# Designing a nanobody against bacterial thioredoxin

Target, bacterial thioredoxin: MSSELIVHTSDAAFEKDVLNADIPVLLDFWAPWCGPCKMIAPILDDIAAEFEGRLKVVKLNIDDNEATPSRFGVRGIPTLMVFKNGEVVATKVGALAKGQLTAFVEASIA

Starting nanobody, numbered sequentially along the chain: QVQLQESGGGLVQAGGSLRLSCAASGRTSSIDAMGWFRKAPGKEREFVAAIELSDGKIYYADSVKGRFAFSRDNAKNTVYLQMNSLKPEDTAVYYCVAFISQITPGGSVVAQMYWGQGTQVTVSS

The two are predicted to dock like this:
Amino acid sequence: MSSELIVHTSDAAFEKDVLNADIPVLLDFWAPWCGPCKMIAPILDDIAAEFEGRLKVVKLNIDDNEATPSRFGVRGIPTLMVFKNGEVVATKVGALAKGQLTAFVEASIA
Amino acid sequence: QVQLQESGGGLVQAGGSLRLSCAASGRTSSIDAMGWFRKAPGKEREFVAAIELSDGKIYYADSVKGRFAFSRDNAKNTVYLQMNSLKPEDTAVYYCVAFISQITPGGSVVAQMYWGQGTQVTVSS
């Protein structure tokens, strides 16, 4: 199911969408031609719905956005980062099963 | 470890054609996708075209659809970008990129990005 809860950010909107967010952010660095990225896309839709109000799920497509991946040292995708109050508090590299991703998010926002 | 070697860049008049090649060597068996990005002076790097090798699906940026054609030689681990109807705005350094699947210590799968050194394409008006 496509999720209207997912925010698609950019280098230009990153500060507003991620750094200045009022609740924790789960940021996904991805690309359309990345197989592992596509594996977790429906899981992120589920997470956005399950954590509505407690977590903001944001995606950044690296095809058209060079600066933010460089700033955060992203060399492989998918890469997931949790932000609290504008700071990275957790990073996970690679595709995760739903149970693992849920546990990662819960641990990171507690 | 994967090495990417681009070739085929050069100077061409507007309306002309060039064919870029990117040959992969080293540990090539794990390559899941190959593609092209370009960087023009004063602009951010932008996506041009890519192929997902598992299913052969090809992706194009809107700015090049209908003018550029992506192809692959499976036997040589080589991809090609046929660039037709070139415009001055296509002037850029073109970079080959490969996604290589790796399994992390925790068992998850990541597409690691490897970049070539780039080849200059210059389109004169």

All structures and outcomes here are model predictions, and none has been tested experimentally.

## Round 1: V110L/Q112D

Predicted binding after V110L/Q112D was sharply reduced from the starting design. In the binder's CDR3, V110 had rested against target G76, I77, V93 and G94, while Q112 hydrogen-bonded to the target's R75 backbone. The variant could not be placed reliably, so neither replacement could be singled out.

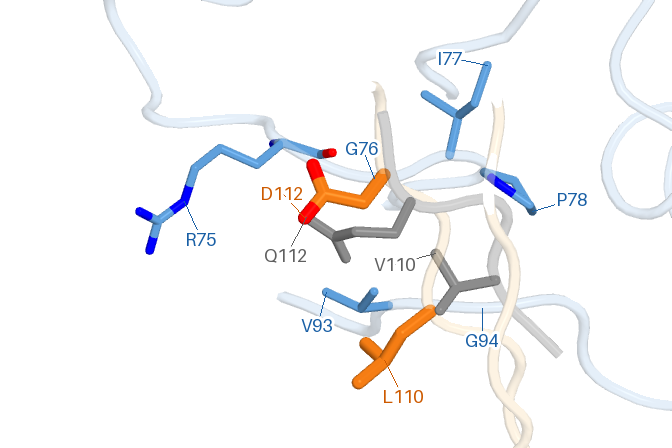
V110L/Q112D overlaid on the earlier pose near target R75, G76, I77 and V93, with old side chains gray, new ones orange and target residues blue. The close-ups each come from a single predicted structure, whose polar contacts are dashed; only those that persist from model to model count as bonds in the text.

## Round 2: M34S/V97Y/F99L/V110I

Introduced into the starting design, M34S/V97Y/F99L/V110I was a major setback for predicted binding. Binder V97 and F99 had both touched target W33, and M34 in CDR1 had grazed it. Reshaping that group together with position 110 left no dependable model of the complex.

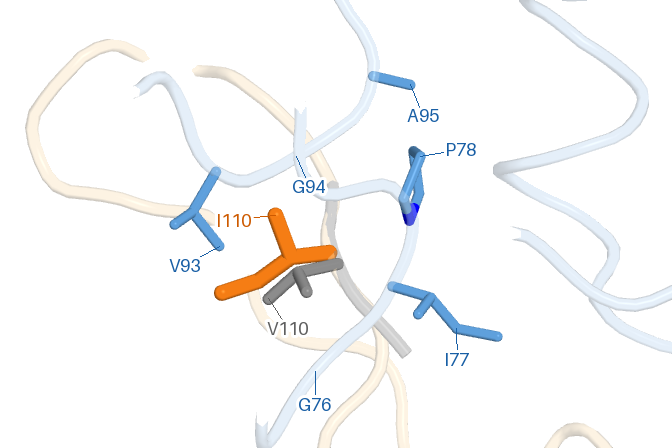
V110I overlaid on the earlier pose near target G76, I77, V93 and G94.

## Round 3: A50P/Y59W/V97Y/V109G

My read on A50P/Y59W/V97Y/V109G was a large loss in predicted affinity. Binder A50 and Y59 in CDR2, like V97, had bordered target W33, while V109 lay against target P36 and made a backbone hydrogen bond with A95. No trustworthy pose emerged. Crowding around W33 and a looser CDR3 were both plausible causes.

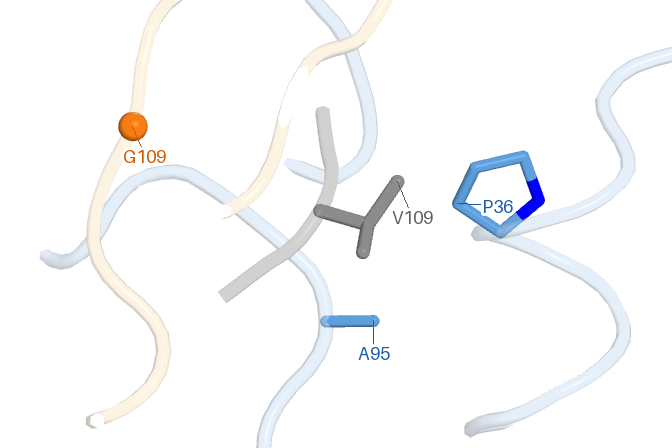
V109G overlaid on the earlier pose beside target P36 and A95.

## Round 4: F99L/Q102D/S108G/M113F

Computed binding was tighter for F99L/Q102D/S108G/M113F, which became the current lead. Within CDR3, L99 kept contact with target W33 and C34 but gave up A31 and I77. Where M113 had met target I62 and R75, F113 met W33, I62 and I77. G108 lost the serine's hydrogen bond to the target's V93 backbone, Q112 lost its bond to R75, and position 102 made no lasting contact.

The phenylalanine may have suited that hydrophobic patch well enough to offset the losses, but no replacement was isolated.

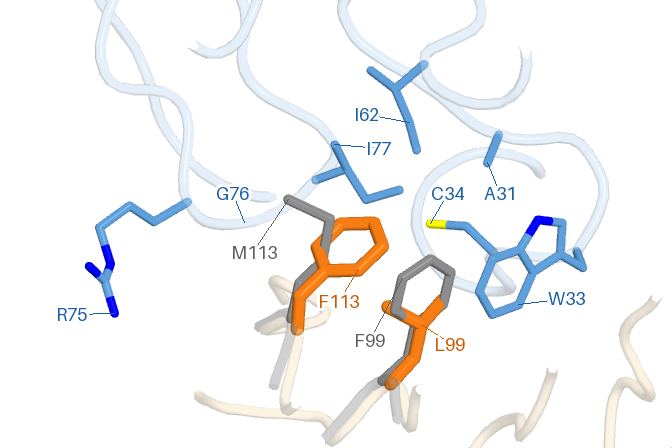
M113F and F99L among target W33, C34, I62, R75 and I77.

## Round 5: V110Y

Modelled binding after V110Y was reduced relative to the current lead. Valine had touched target G76, I77 and V93, whereas tyrosine kept only V93. Binder F113 gained a backbone hydrogen bond with target R75 but lost W33. The ring was probably too large to settle where valine had sat.

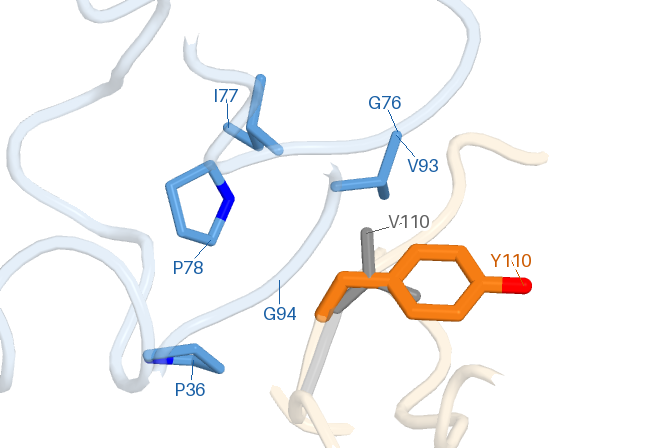
V110Y beside target G76, I77, V93 and G94.

## Round 6: E52Y

Introduced into the current lead, E52Y was a severe setback for predicted binding. In CDR2, E52 had formed a salt bridge with target K38 and touched W33. The nanobody moved, bringing Y52 against target M39 and I43, and framework residues F37 and F47 lost a contact and a backbone hydrogen bond, respectively, with target D63. Losing the charge, adding bulk, or both may have unseated it.

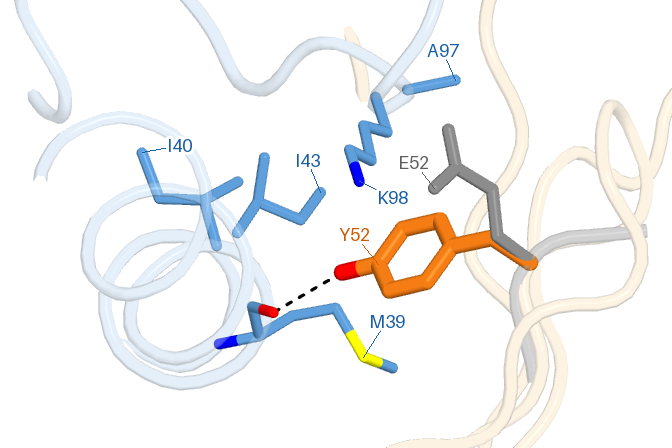
E52Y near target M39 and I43, with the old binder overlaid on the new pose.

## Round 7: Y59V/G108P

I read Y59V/G108P as a large drop in expected affinity. Binder Y59 had covered target P32 and W33 and hydrogen-bonded to K38 and the P32 backbone, while valine only brushed P32. P108 sat closer to target G94 and L96 than glycine had, but its neighbors T104 and V110 lost target V93 and I77, respectively. Either the missing ring or a stiffened CDR3 could have been responsible.

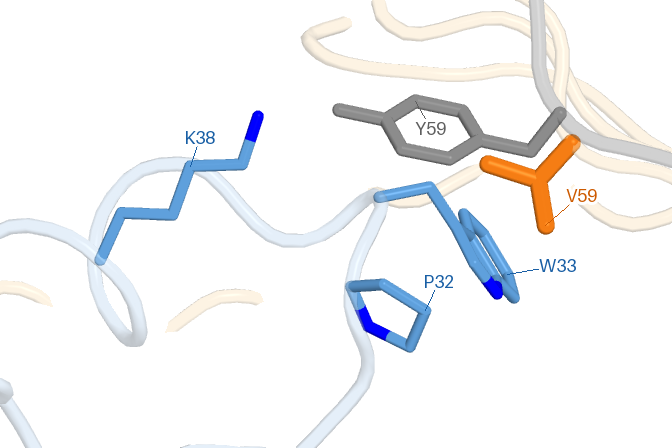
Y59V beside target P32, W33 and K38.

## Round 8: T104S

Computed binding for T104S was essentially unaltered, and the replacement was not kept. Serine preserved this CDR3 position's contact with target V93 and added a hydrogen bond to its backbone. Meanwhile, binder E46 came near the like-charged target D64. The threonine's methyl group appeared dispensable, and the extra bond brought no net benefit.

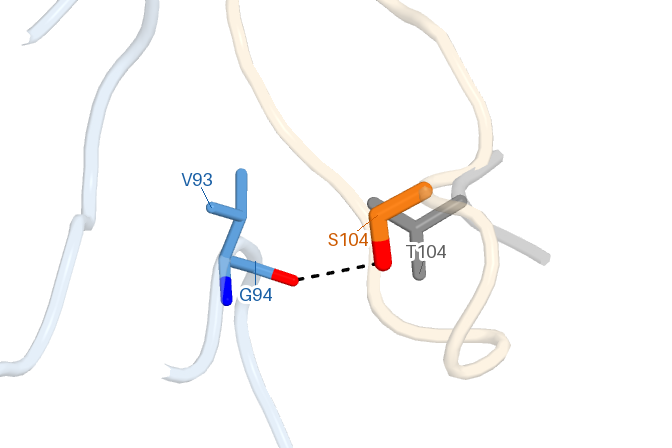
T104S next to target V93 and G94.

## Round 9: G106D

Predicted binding after G106D improved, making this variant the current lead. The CDR3 glycine had only skimmed target L96 and Q100. Aspartate formed a salt bridge with target K92, and the position gained a backbone hydrogen bond to Q100. Binder V110 also regained target G94, and binder E44 no longer lay close to the like-charged target E66. Pairing an acid with the previously unused lysine was the likeliest source of the gain.

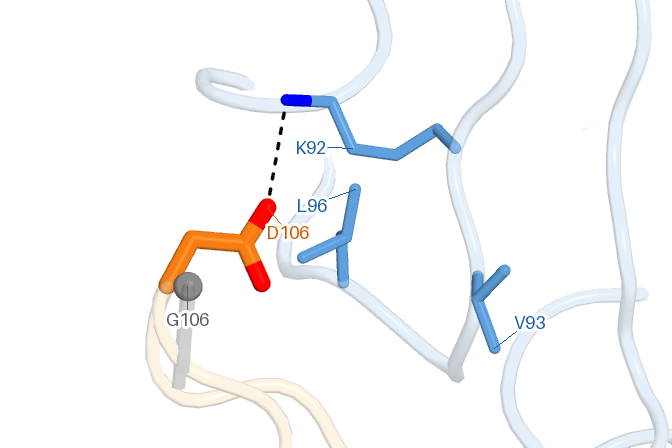
G106D near target K92, V93 and L96.

## Round 10: E52Y/G108V/V109M/A111I

In the current lead, E52Y/G108V/V109M/A111I was predicted to be a major setback, and the complex could not be modelled with confidence. Binder V109 and A111 had both touched target P36 while making backbone hydrogen bonds with A95 and I77, respectively. Larger side chains at 108, 109 and 111 may have crowded this stretch, but E52Y had already been very damaging alone.

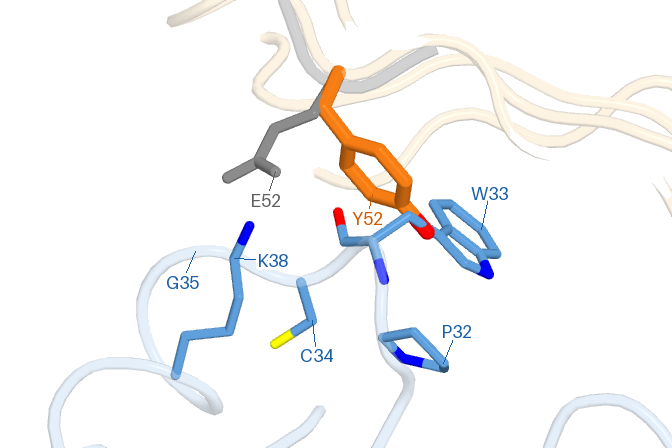
E52Y overlaid on the earlier pose near target P32, W33 and K38.

## Round 11: D106E/G108P/A111T/F113Y

My reading of D106E/G108P/A111T/F113Y was a steep loss in predicted affinity. The replacements lengthened the acid paired with target K92, constrained the loop at 108, and put hydroxyl groups where binder A111 and F113 had met nonpolar target residues such as P36 and I62. With no reliable pose, their effects could not be separated.

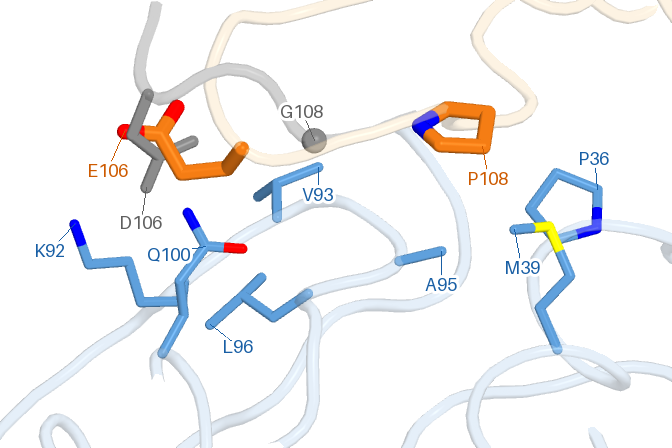
D106E and G108P near target K92, A95, L96 and Q100.

## Round 12: E52M/Y59P

Computed binding was weaker for E52M/Y59P. M52 touched target W33 and K38 but could not reproduce the salt bridge, and P59 lost all of the tyrosine's persistent contacts. Target K38 thus lost both polar partners while P32 lost its aromatic cover, which together could account for the decline.

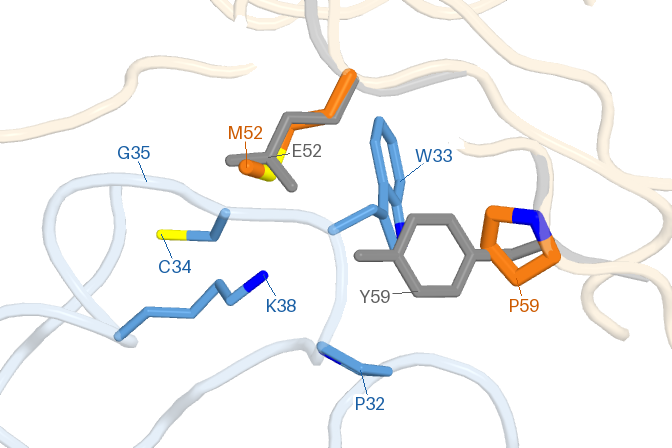
E52M and Y59P beside target P32, W33 and K38.

## Round 13: L99G/D106L/V109T/V110K

Predicted binding after L99G/D106L/V109T/V110K fell sharply, and no credible pose remained. The replacements removed the side chain touching target W33 and C34, eliminated the acid facing K92, added polarity beside P36, and put a charge where binder V110 had met target I77 and V93. Any of these could have contributed.

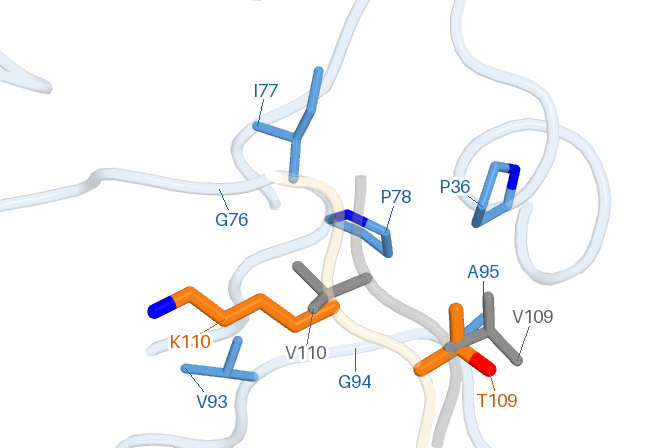
V110K and V109T overlaid on the earlier pose near target P36, I77, V93 and A95.

## Round 14: A50Y/T104I/V110I/Q112W

Introduced together, A50Y/T104I/V110I/Q112W was a large setback for modelled binding. Locally, much looked favorable: Y50 added a hydrogen bond to the target's W33 backbone, I110 kept valine's contacts, and W112 lay against target R75 and G76. However, I104 loosened from target V93, and framework F47 lost target W33 and its backbone hydrogen bonds with D63 and D64. The bulk at position 50 may have displaced F47, though this was not tested alone.

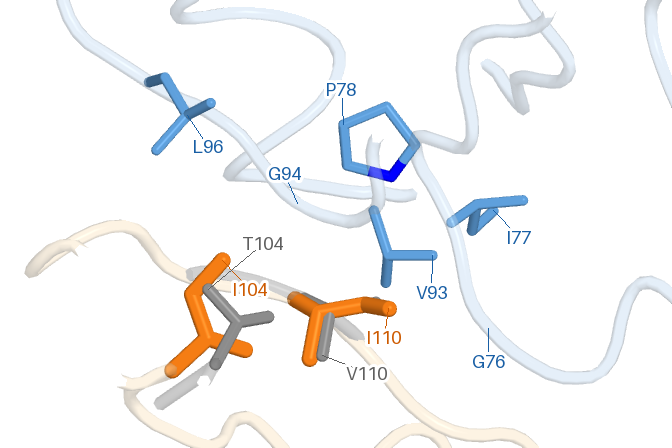
V110I and T104I near target G76, I77, V93, G94 and L96.

## Round 15: L53W/Q112L

I read L53W/Q112L as a gain in predicted affinity, and it became the current lead. Position 53 in CDR2 had no consistent target contact before or after, and L112 only grazed target R75 and G76, as glutamine had. Elsewhere, binder D32 gained a hydrogen bond to the target's G35 backbone and F113 reached G76, while binder V97 and F113 lost target W33. These contacts did not clearly explain the gain.

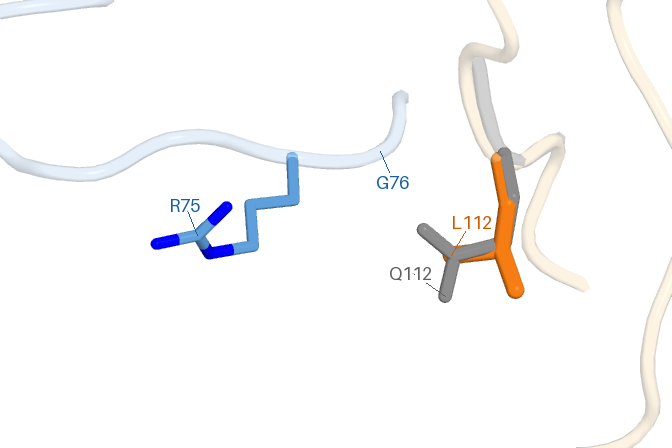
Q112L beside target R75 and G76.

## Round 16: Y59H/A111S

Computed binding for Y59H/A111S was about the same, so the current lead stood. H59 stayed against target P32 and W33 without the tyrosine's hydrogen bonds. S111 lost target P36 but kept the backbone hydrogen bond with I77. This suggested that the ring at 59 mattered more than the hydroxyl, and that position 111 could accept another small residue.

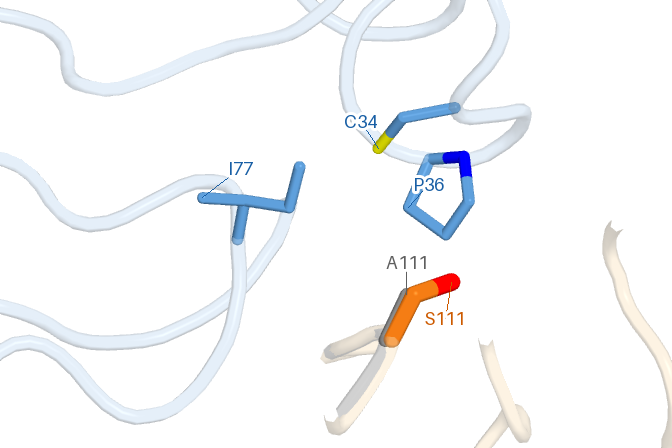
A111S near target C34, P36 and I77.

## Round 17: L99V

Modelled binding after L99V was greatly reduced. In the current lead, leucine reached target W33, C34 and I77, whereas valine reached only W33. Binder D32, A33 and F47 also lost interactions with target G35, W33 and D64, respectively, although A111 and F113 picked up contacts. Since phenylalanine had also reached C34 and I77, valine was probably too short to fill this space.

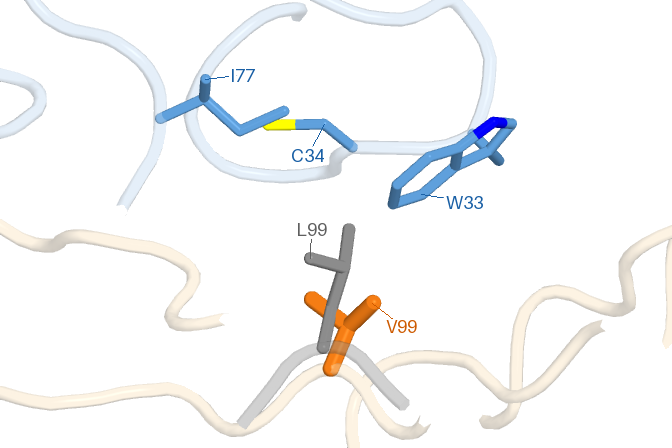
L99V beside target W33, C34 and I77.

## Round 18: D32F/Y59F/A111F/F113S

Introduced into the current lead, D32F/Y59F/A111F/F113S was a severe setback for predicted binding, with no dependable pose. It removed the side chains' capacity to hydrogen-bond to target G35 and K38, put a large ring at the backbone pairing with I77, and took away the ring against I62. Given the tolerance of H59, Y59F seemed the least likely cause, but none was isolated.

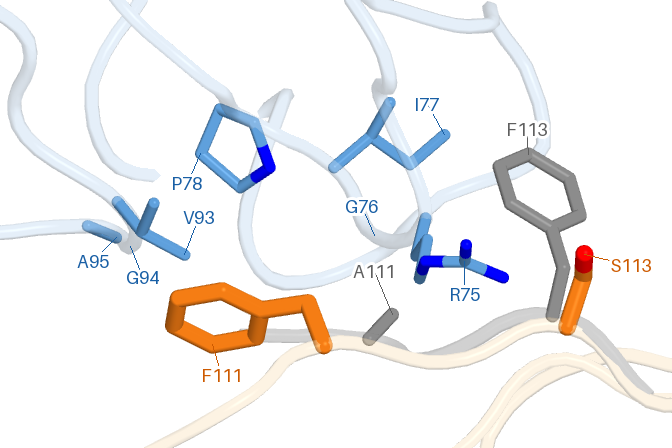
A111F and F113S overlaid on the earlier pose near target R75, G76 and I77.

## What this target wants from a binder

The best design came from round 15 and carried L53W/F99L/Q102D/G106D/S108G/Q112L/M113F. Its interface was modelled confidently, and its predicted binding was far better than that of the starting design.

Final sequence: QVQLQESGGGLVQAGGSLRLSCAASGRTSSIDAMGWFRKAPGKEREFVAAIEWSDGKIYYADSVKGRFAFSRDNAKNTVYLQMNSLKPEDTAVYYCVALISDITPDGGVVALFYWGQGTQVTVSS

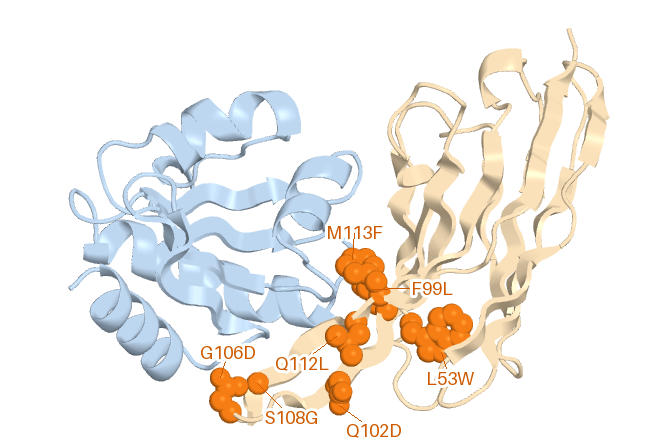
The final complex, with the target pale blue, the binder pale orange and side chains that differ from the start as orange spheres.

The predictions favored a nonpolar enclosure for target W33, built from binder A33, F37, F47, A50, Y59 and L99. Position 99 appeared to need enough reach to meet target C34, and position 59 a ring, either tyrosine or histidine. They also favored a CDR3 held by backbone hydrogen bonds from binder 109, 111 and 113 to target A95, I77 and R75. The best design had valines at 109 and 110, a small residue at 111, and phenylalanine at 113 against target I62 and I77.

Around this core, the models favored acids at binder 52 and 106, facing target K38 and K92, with G106D the only gain traced to a single replacement. Framework R45 paired with target E66, and the F47 backbone bonded with target D63 and D64, though neither position was varied.

The clearest things to avoid, according to the predictions, were tyrosine at 52 or 110 and shortening 99 to valine. Proline at 108 and large residues at 50 or 111 appeared only in unfavorable combinations, so the case against them was weaker. New local contacts gave no predicted benefit when the framework lost its hold on target D63.